# Design review: a minibinder for a Sphingomonadales DNA-binding protein

The binder covers a patch of helices and connecting loops on a DNA-binding protein from Sphingomonadales. This surface mixes basic, polar and hydrophobic side chains, and takes in part of the target's N-terminal segment. The 83-residue minibinder meets it mainly with its third and fourth helices. Every structure and outcome here comes from prediction, and none has been measured.

Target sequence: MSTQRLTQVEPAVVNKMAAMLKSQKPEVIQNHFGIGLNTWVKLREGKAIRHSVAVRLLQRLQKDELI

Starting binder: YNNERNRRIALDMLRELKAQAREAGDKEREEKVDQLIRQLVEEGGPPDEVADLAINYTFDPATRRRFEAFIRAIDEELEAEQQ

Each variant is made from, and compared with, the best design so far, called the template.

## D52M

Methionine at binder position 52, in helix 3, is expected to hurt. The original aspartate rests against target G36 and N38, hydrogen bonding to the backbone of N38 and T39 and to the T39 side chain. Methionine is poorly suited to such bonds, which may explain why the variant has no reliable docked position.

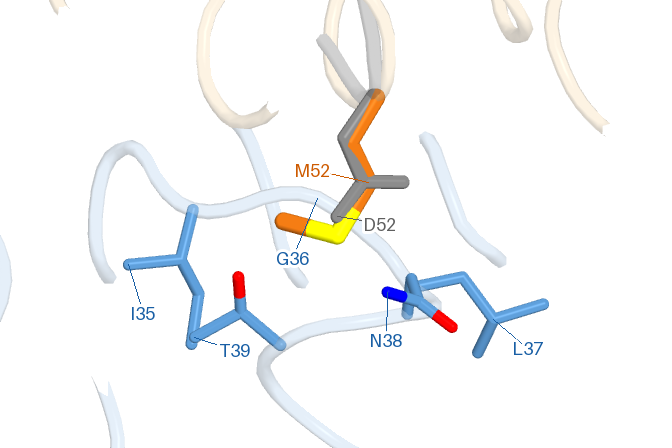
D52M laid onto the template's pose, with the old side chain in gray, the new one in orange and target I35, G36, L37, N38 and T39 in blue. Only one of the repeated predictions is pictured each time, with dashes for its possible hydrogen bonds; the text follows the consensus of the predictions, so the two can differ.

## D52E

With glutamate at the same position, the design comes out behind in the prediction. Its placement on the target is uncertain, so its contacts cannot be read. Glutamate keeps the charge but adds a methylene group, suggesting that the bonds to target N38 and T39 depend on reach as well as charge.

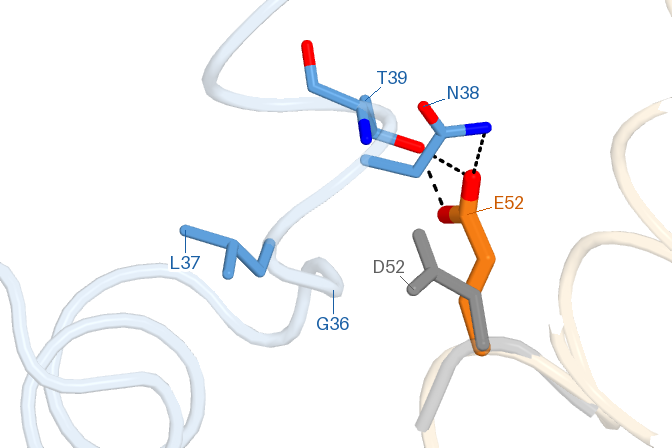
D52E beside target G36, L37, N38 and T39.

## D75Y

D75Y, in binder helix 4, comes out far ahead in the prediction. The aspartate forms a hydrogen bond with target N38 and a salt bridge with K42. Tyrosine instead nestles against target L6, K42 and I49 and hydrogen bonds to the backbone of R50. Its ring probably covers nonpolar surface that aspartate leaves open, while its hydroxyl finds a polar partner.

Nearby, binder L78 shifts from target Q4 to R5 and L6, and binder E81 pairs with target R5. Binder I71 loses contact with target N38, as does binder Q82 with the target Q4 backbone. This variant becomes the template.

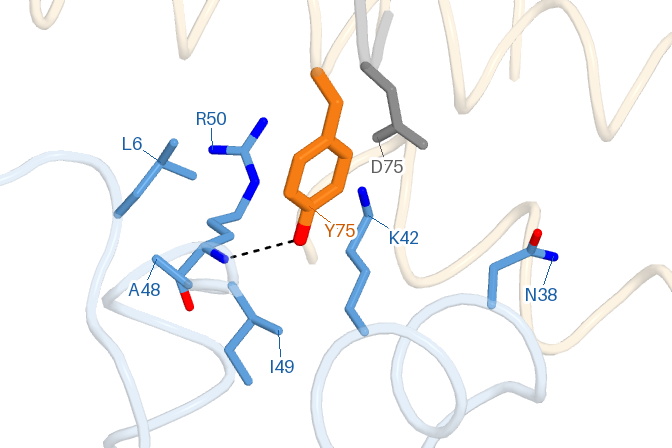
D75Y among target L6, N38, K42, A48, I49 and R50.

## D52Y

Tyrosine at binder position 52 is expected to hurt badly. In the template, the aspartate bonds to the backbone of target L37, N38 and T39, and to the N38 and T39 side chains. The variant yields no dependable pose, plausibly because a bulky ring cannot reproduce this compact network.

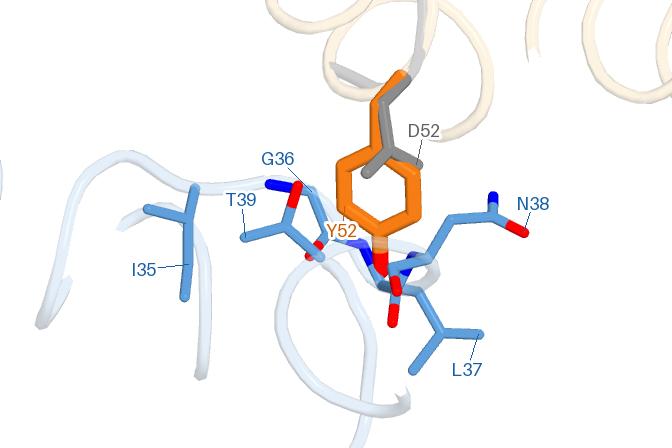
D52Y laid onto the template's pose, near target I35, G36, L37, N38 and T39.

## D52A

Trimming binder D52 to alanine puts the design far behind in the prediction, again without a trustworthy pose. Alanine is unlikely to clash, so lost hydrogen bonds are the likelier cause. Target L37 to N38 and T39 form the start of a helix, where exposed backbone NH groups typically welcome a carboxylate.

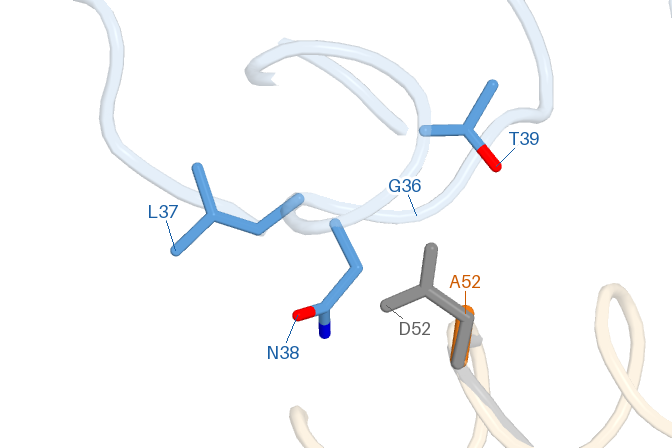
D52A laid onto the template's pose, near target G36, L37, N38 and T39.

## L53G

L53G, in binder helix 3, is expected to hurt considerably. Leucine lies against target Q30 and I35, whereas glycine only grazes Q30. The hydrogen bonds from binder D52 to target N38 and from binder Y57 to target Q30 also disappear. Leucine probably supplies hydrophobic contact and steadies its neighbours, and glycine may loosen the helix too.

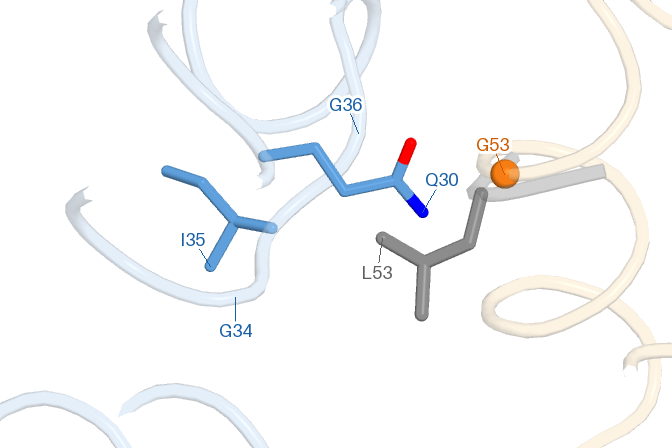
L53G with target Q30, G34, I35 and G36.

## I74D

Aspartate in place of I74, in binder helix 4, comes out far behind in the prediction. Isoleucine only brushes target R50, while aspartate forms a salt bridge with it, and binder L78 gains contact with that arginine too. However, binder Y75 leaves target I49, binder D52 loses its bond to the target T39 side chain, and binder Q82 loses its bond to the target L6 backbone. The new charge pair apparently cannot offset these disturbances.

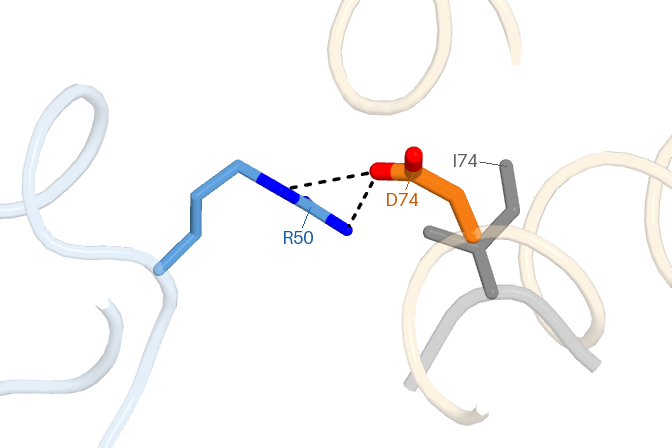
I74D next to target R50.

## G45H

G45H, in the binder loop before helix 3, is expected to help. Glycine has no lasting contact with the target, but histidine leans against target R56. That added surface may account for the gain, even though binder D52 gives up its bond to the target L37 backbone. The template now carries D75Y+G45H.

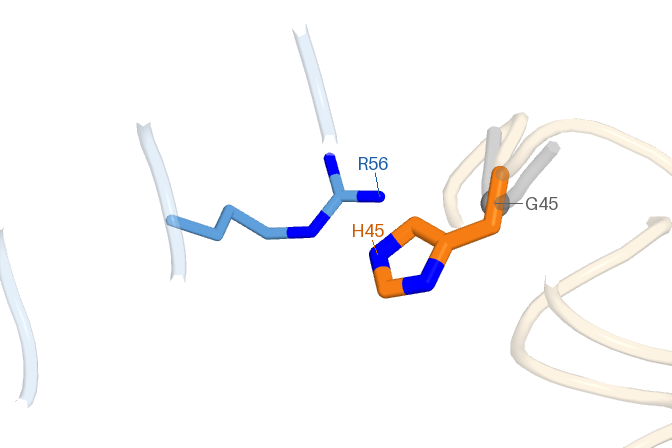
G45H next to target R56.

## Y75D

Returning binder position 75 to aspartate leaves the design behind in the prediction. A salt bridge to target K42 replaces the ring's contacts with target L6, K42 and I49 and the bond to the R50 backbone. Binder E79 and Q82 also lose contacts with target L6. This supports the inference that filling the site matters more than pairing with its lysine.

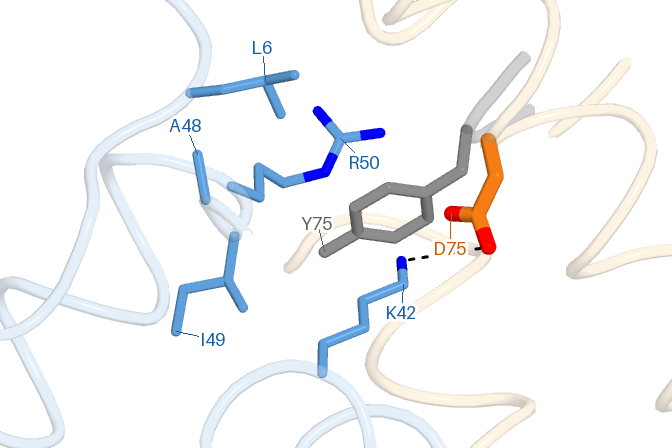
Y75D among target L6, K42, A48, I49 and R50.

## L78I

L78I, in binder helix 4, is expected to hurt. Leucine touches target R5 and L6, whereas isoleucine touches Q4 and L6. Binder Q82 loses its bonds to the backbone of target R5 and L6, although binder D52 regains the target L37 backbone. Branching closer to the main chain may fit the target's N-terminal segment less well.

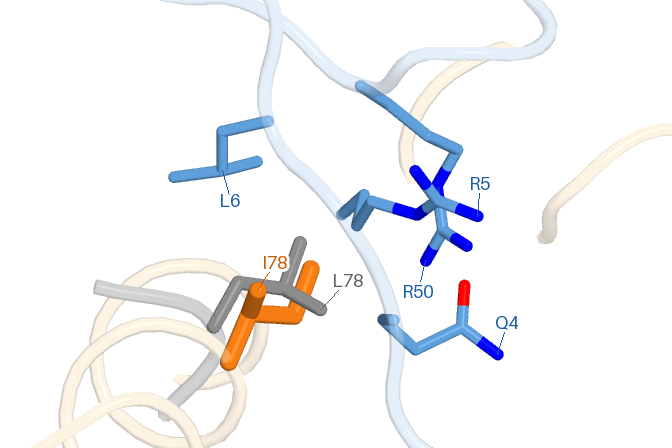
L78I with target Q4, R5, L6 and R50.

## N2L

Leucine at position 2, in the binder's N-terminal loop, comes out about level in the prediction. Although N2 bonds to target R50 in the starting design, it has no persistent target contact in this template, and neither does leucine. The template keeps asparagine.

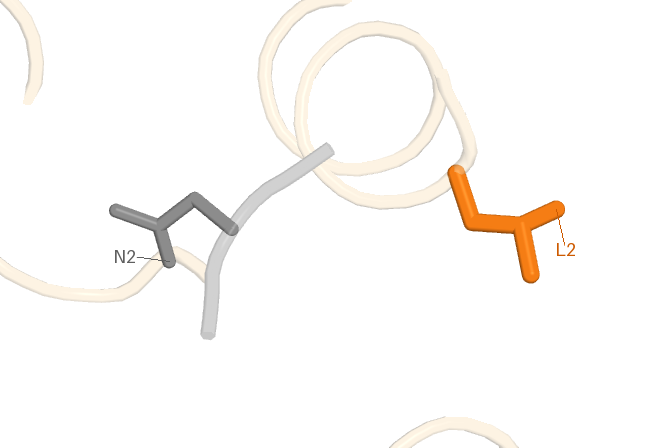
N2L with the old binder laid onto the new pose and no target residue close enough to draw.

## E68L

E68L, in binder helix 4, is expected to make little difference. Glutamate skims target N38, and leucine makes no regular contact. Binder D52 trades its bond to the target N38 side chain for one to the L37 backbone, binder I71 meets target N38, and the backbone of binder L53 bonds to target Q30. These shifts bring no clear net benefit, and the mutation is not kept.

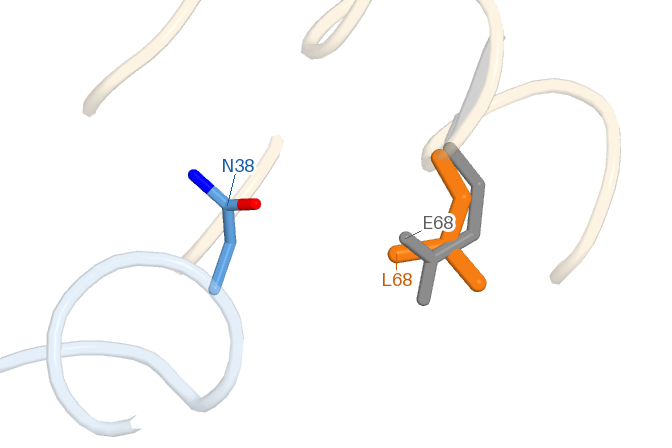
E68L near target N38.

## N2Y

With tyrosine at binder position 2, the prediction is essentially unchanged. Neither asparagine nor tyrosine engages the target consistently, so the ring seems to have nothing to settle against. The template stays as it is.

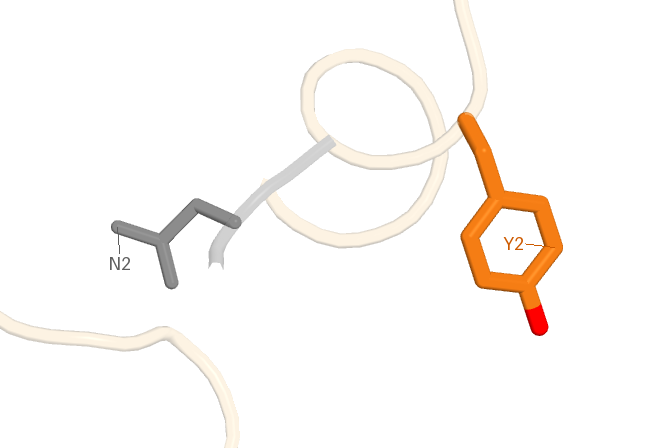
N2Y with the old binder laid onto the new pose and no target residue within drawing range.

## N3E

N3E, in binder helix 1, comes out ahead in the prediction. Asparagine has no stable partner on the target, while glutamate forms a salt bridge with target R50. Binder Y1 also gains a hydrogen bond to that arginine, and binder N56 loses contact with target P26. Better charge complementarity around the arginine is the likely benefit. The template becomes D75Y+G45H+N3E.

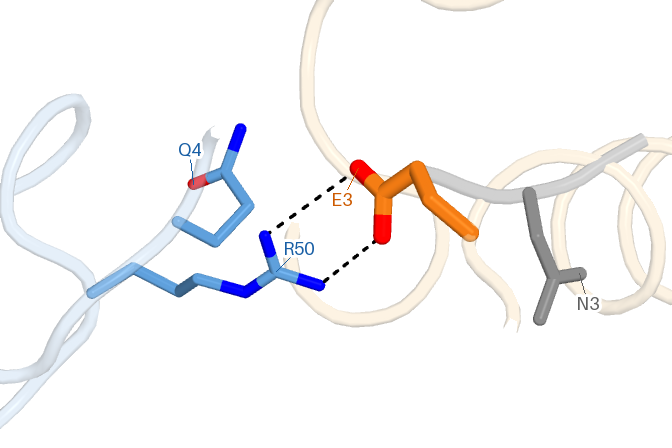
N3E with target Q4 and R50.

## I74Y

Tyrosine at binder position 74 is expected to hurt a great deal. Where isoleucine hardly reaches target R50, tyrosine presses against it and hydrogen bonds to it. Binder Y1 loses its bond to that arginine and binder D48 no longer lies against it, while binder N56 regains target P26. As with I74D, engaging the arginine from here appears to disrupt other contacts. Isoleucine may also support the binder's own fold.

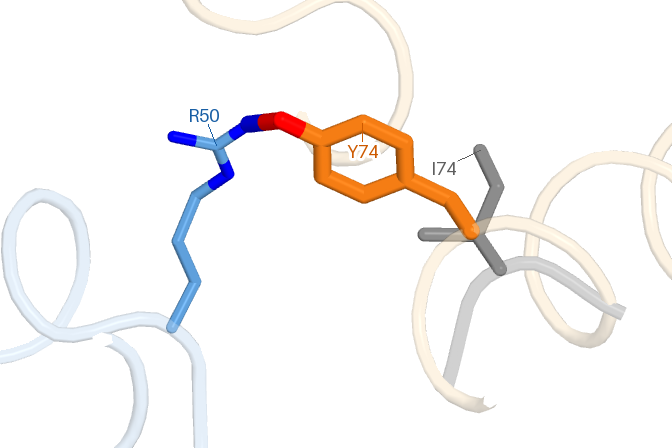
I74Y next to target R50.

## D48A

D48A, in binder helix 3, falls far behind in the prediction. The aspartate sits against target R50 and forms a salt bridge with it, and the alanine variant cannot be placed with confidence. This charge pair probably helps position the binder, a role that binder E3 does not seem able to take over.

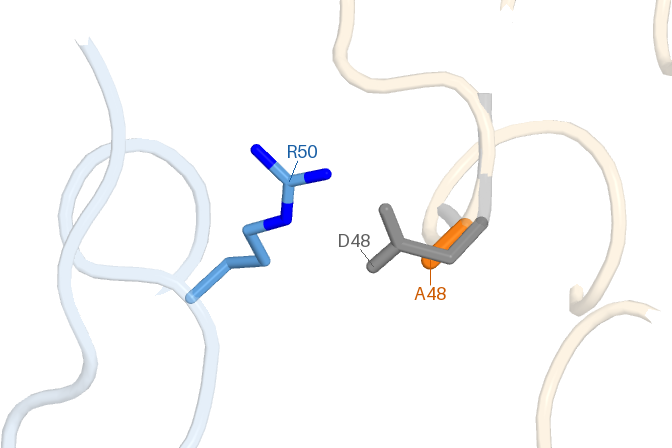
D48A laid onto the template's pose, near target R50.

## D52A on the D75Y+G45H+N3E template

On this template, D52A is expected to hurt severely. Alanine makes only glancing contact with target G36, N38 and T39, and the aspartate's hydrogen bonds are gone. The contacts added by binder H45 and E3 apparently cannot compensate.

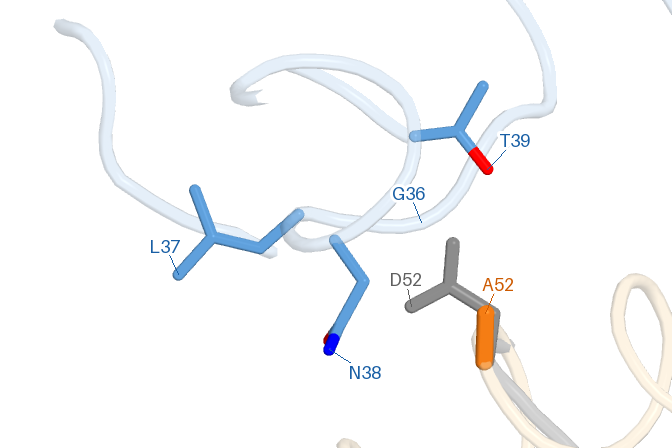
D52A beside target G36, L37, N38 and T39.

## D75Y+G45H+N3E

The best design overall carries D75Y+G45H+N3E and comes out far ahead of the start in the prediction, with D75Y giving the largest step.

Final binder: YNEERNRRIALDMLRELKAQAREAGDKEREEKVDQLIRQLVEEGHPPDEVADLAINYTFDPATRRRFEAFIRAIYEELEAEQQ

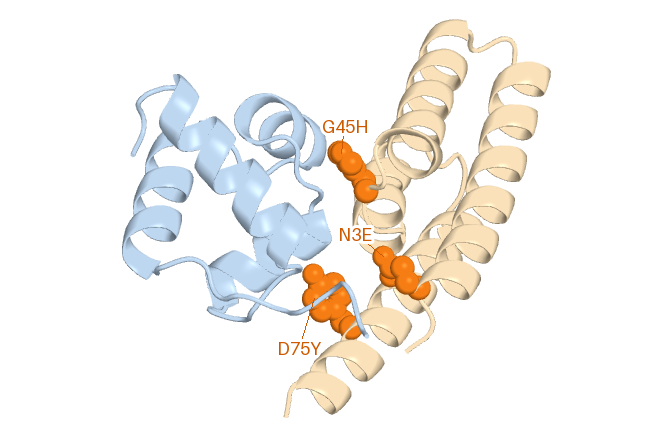
The whole final complex, with the target in pale blue, the binder in pale orange and the side chains changed by D75Y+G45H+N3E as orange spheres.

## What this target wants from a binder

In binder helix 3, the predictions favor aspartate at 52 to meet the helix start at target N38 and T39, aspartate at 48 to pair with target R50, and a hydrophobic leucine at 53 against target Q30 and I35. In helix 4, they favor tyrosine at 75 to cover target L6, K42 and I49 and reach the R50 backbone, with leucine at binder position 78 and isoleucine at 74. At the edges, binder H45 against target R56 and binder E3 against target R50 are each expected to help.

The changes to avoid, by these predictions, are replacing binder D52 (even with glutamate), stripping the side chain from 48 or 53, putting aspartate at 75 or isoleucine at 78, and reaching for target R50 from binder position 74. The mutations tried at binder positions 2 and 68 matter little. An added contact is best judged together with the contacts it displaces.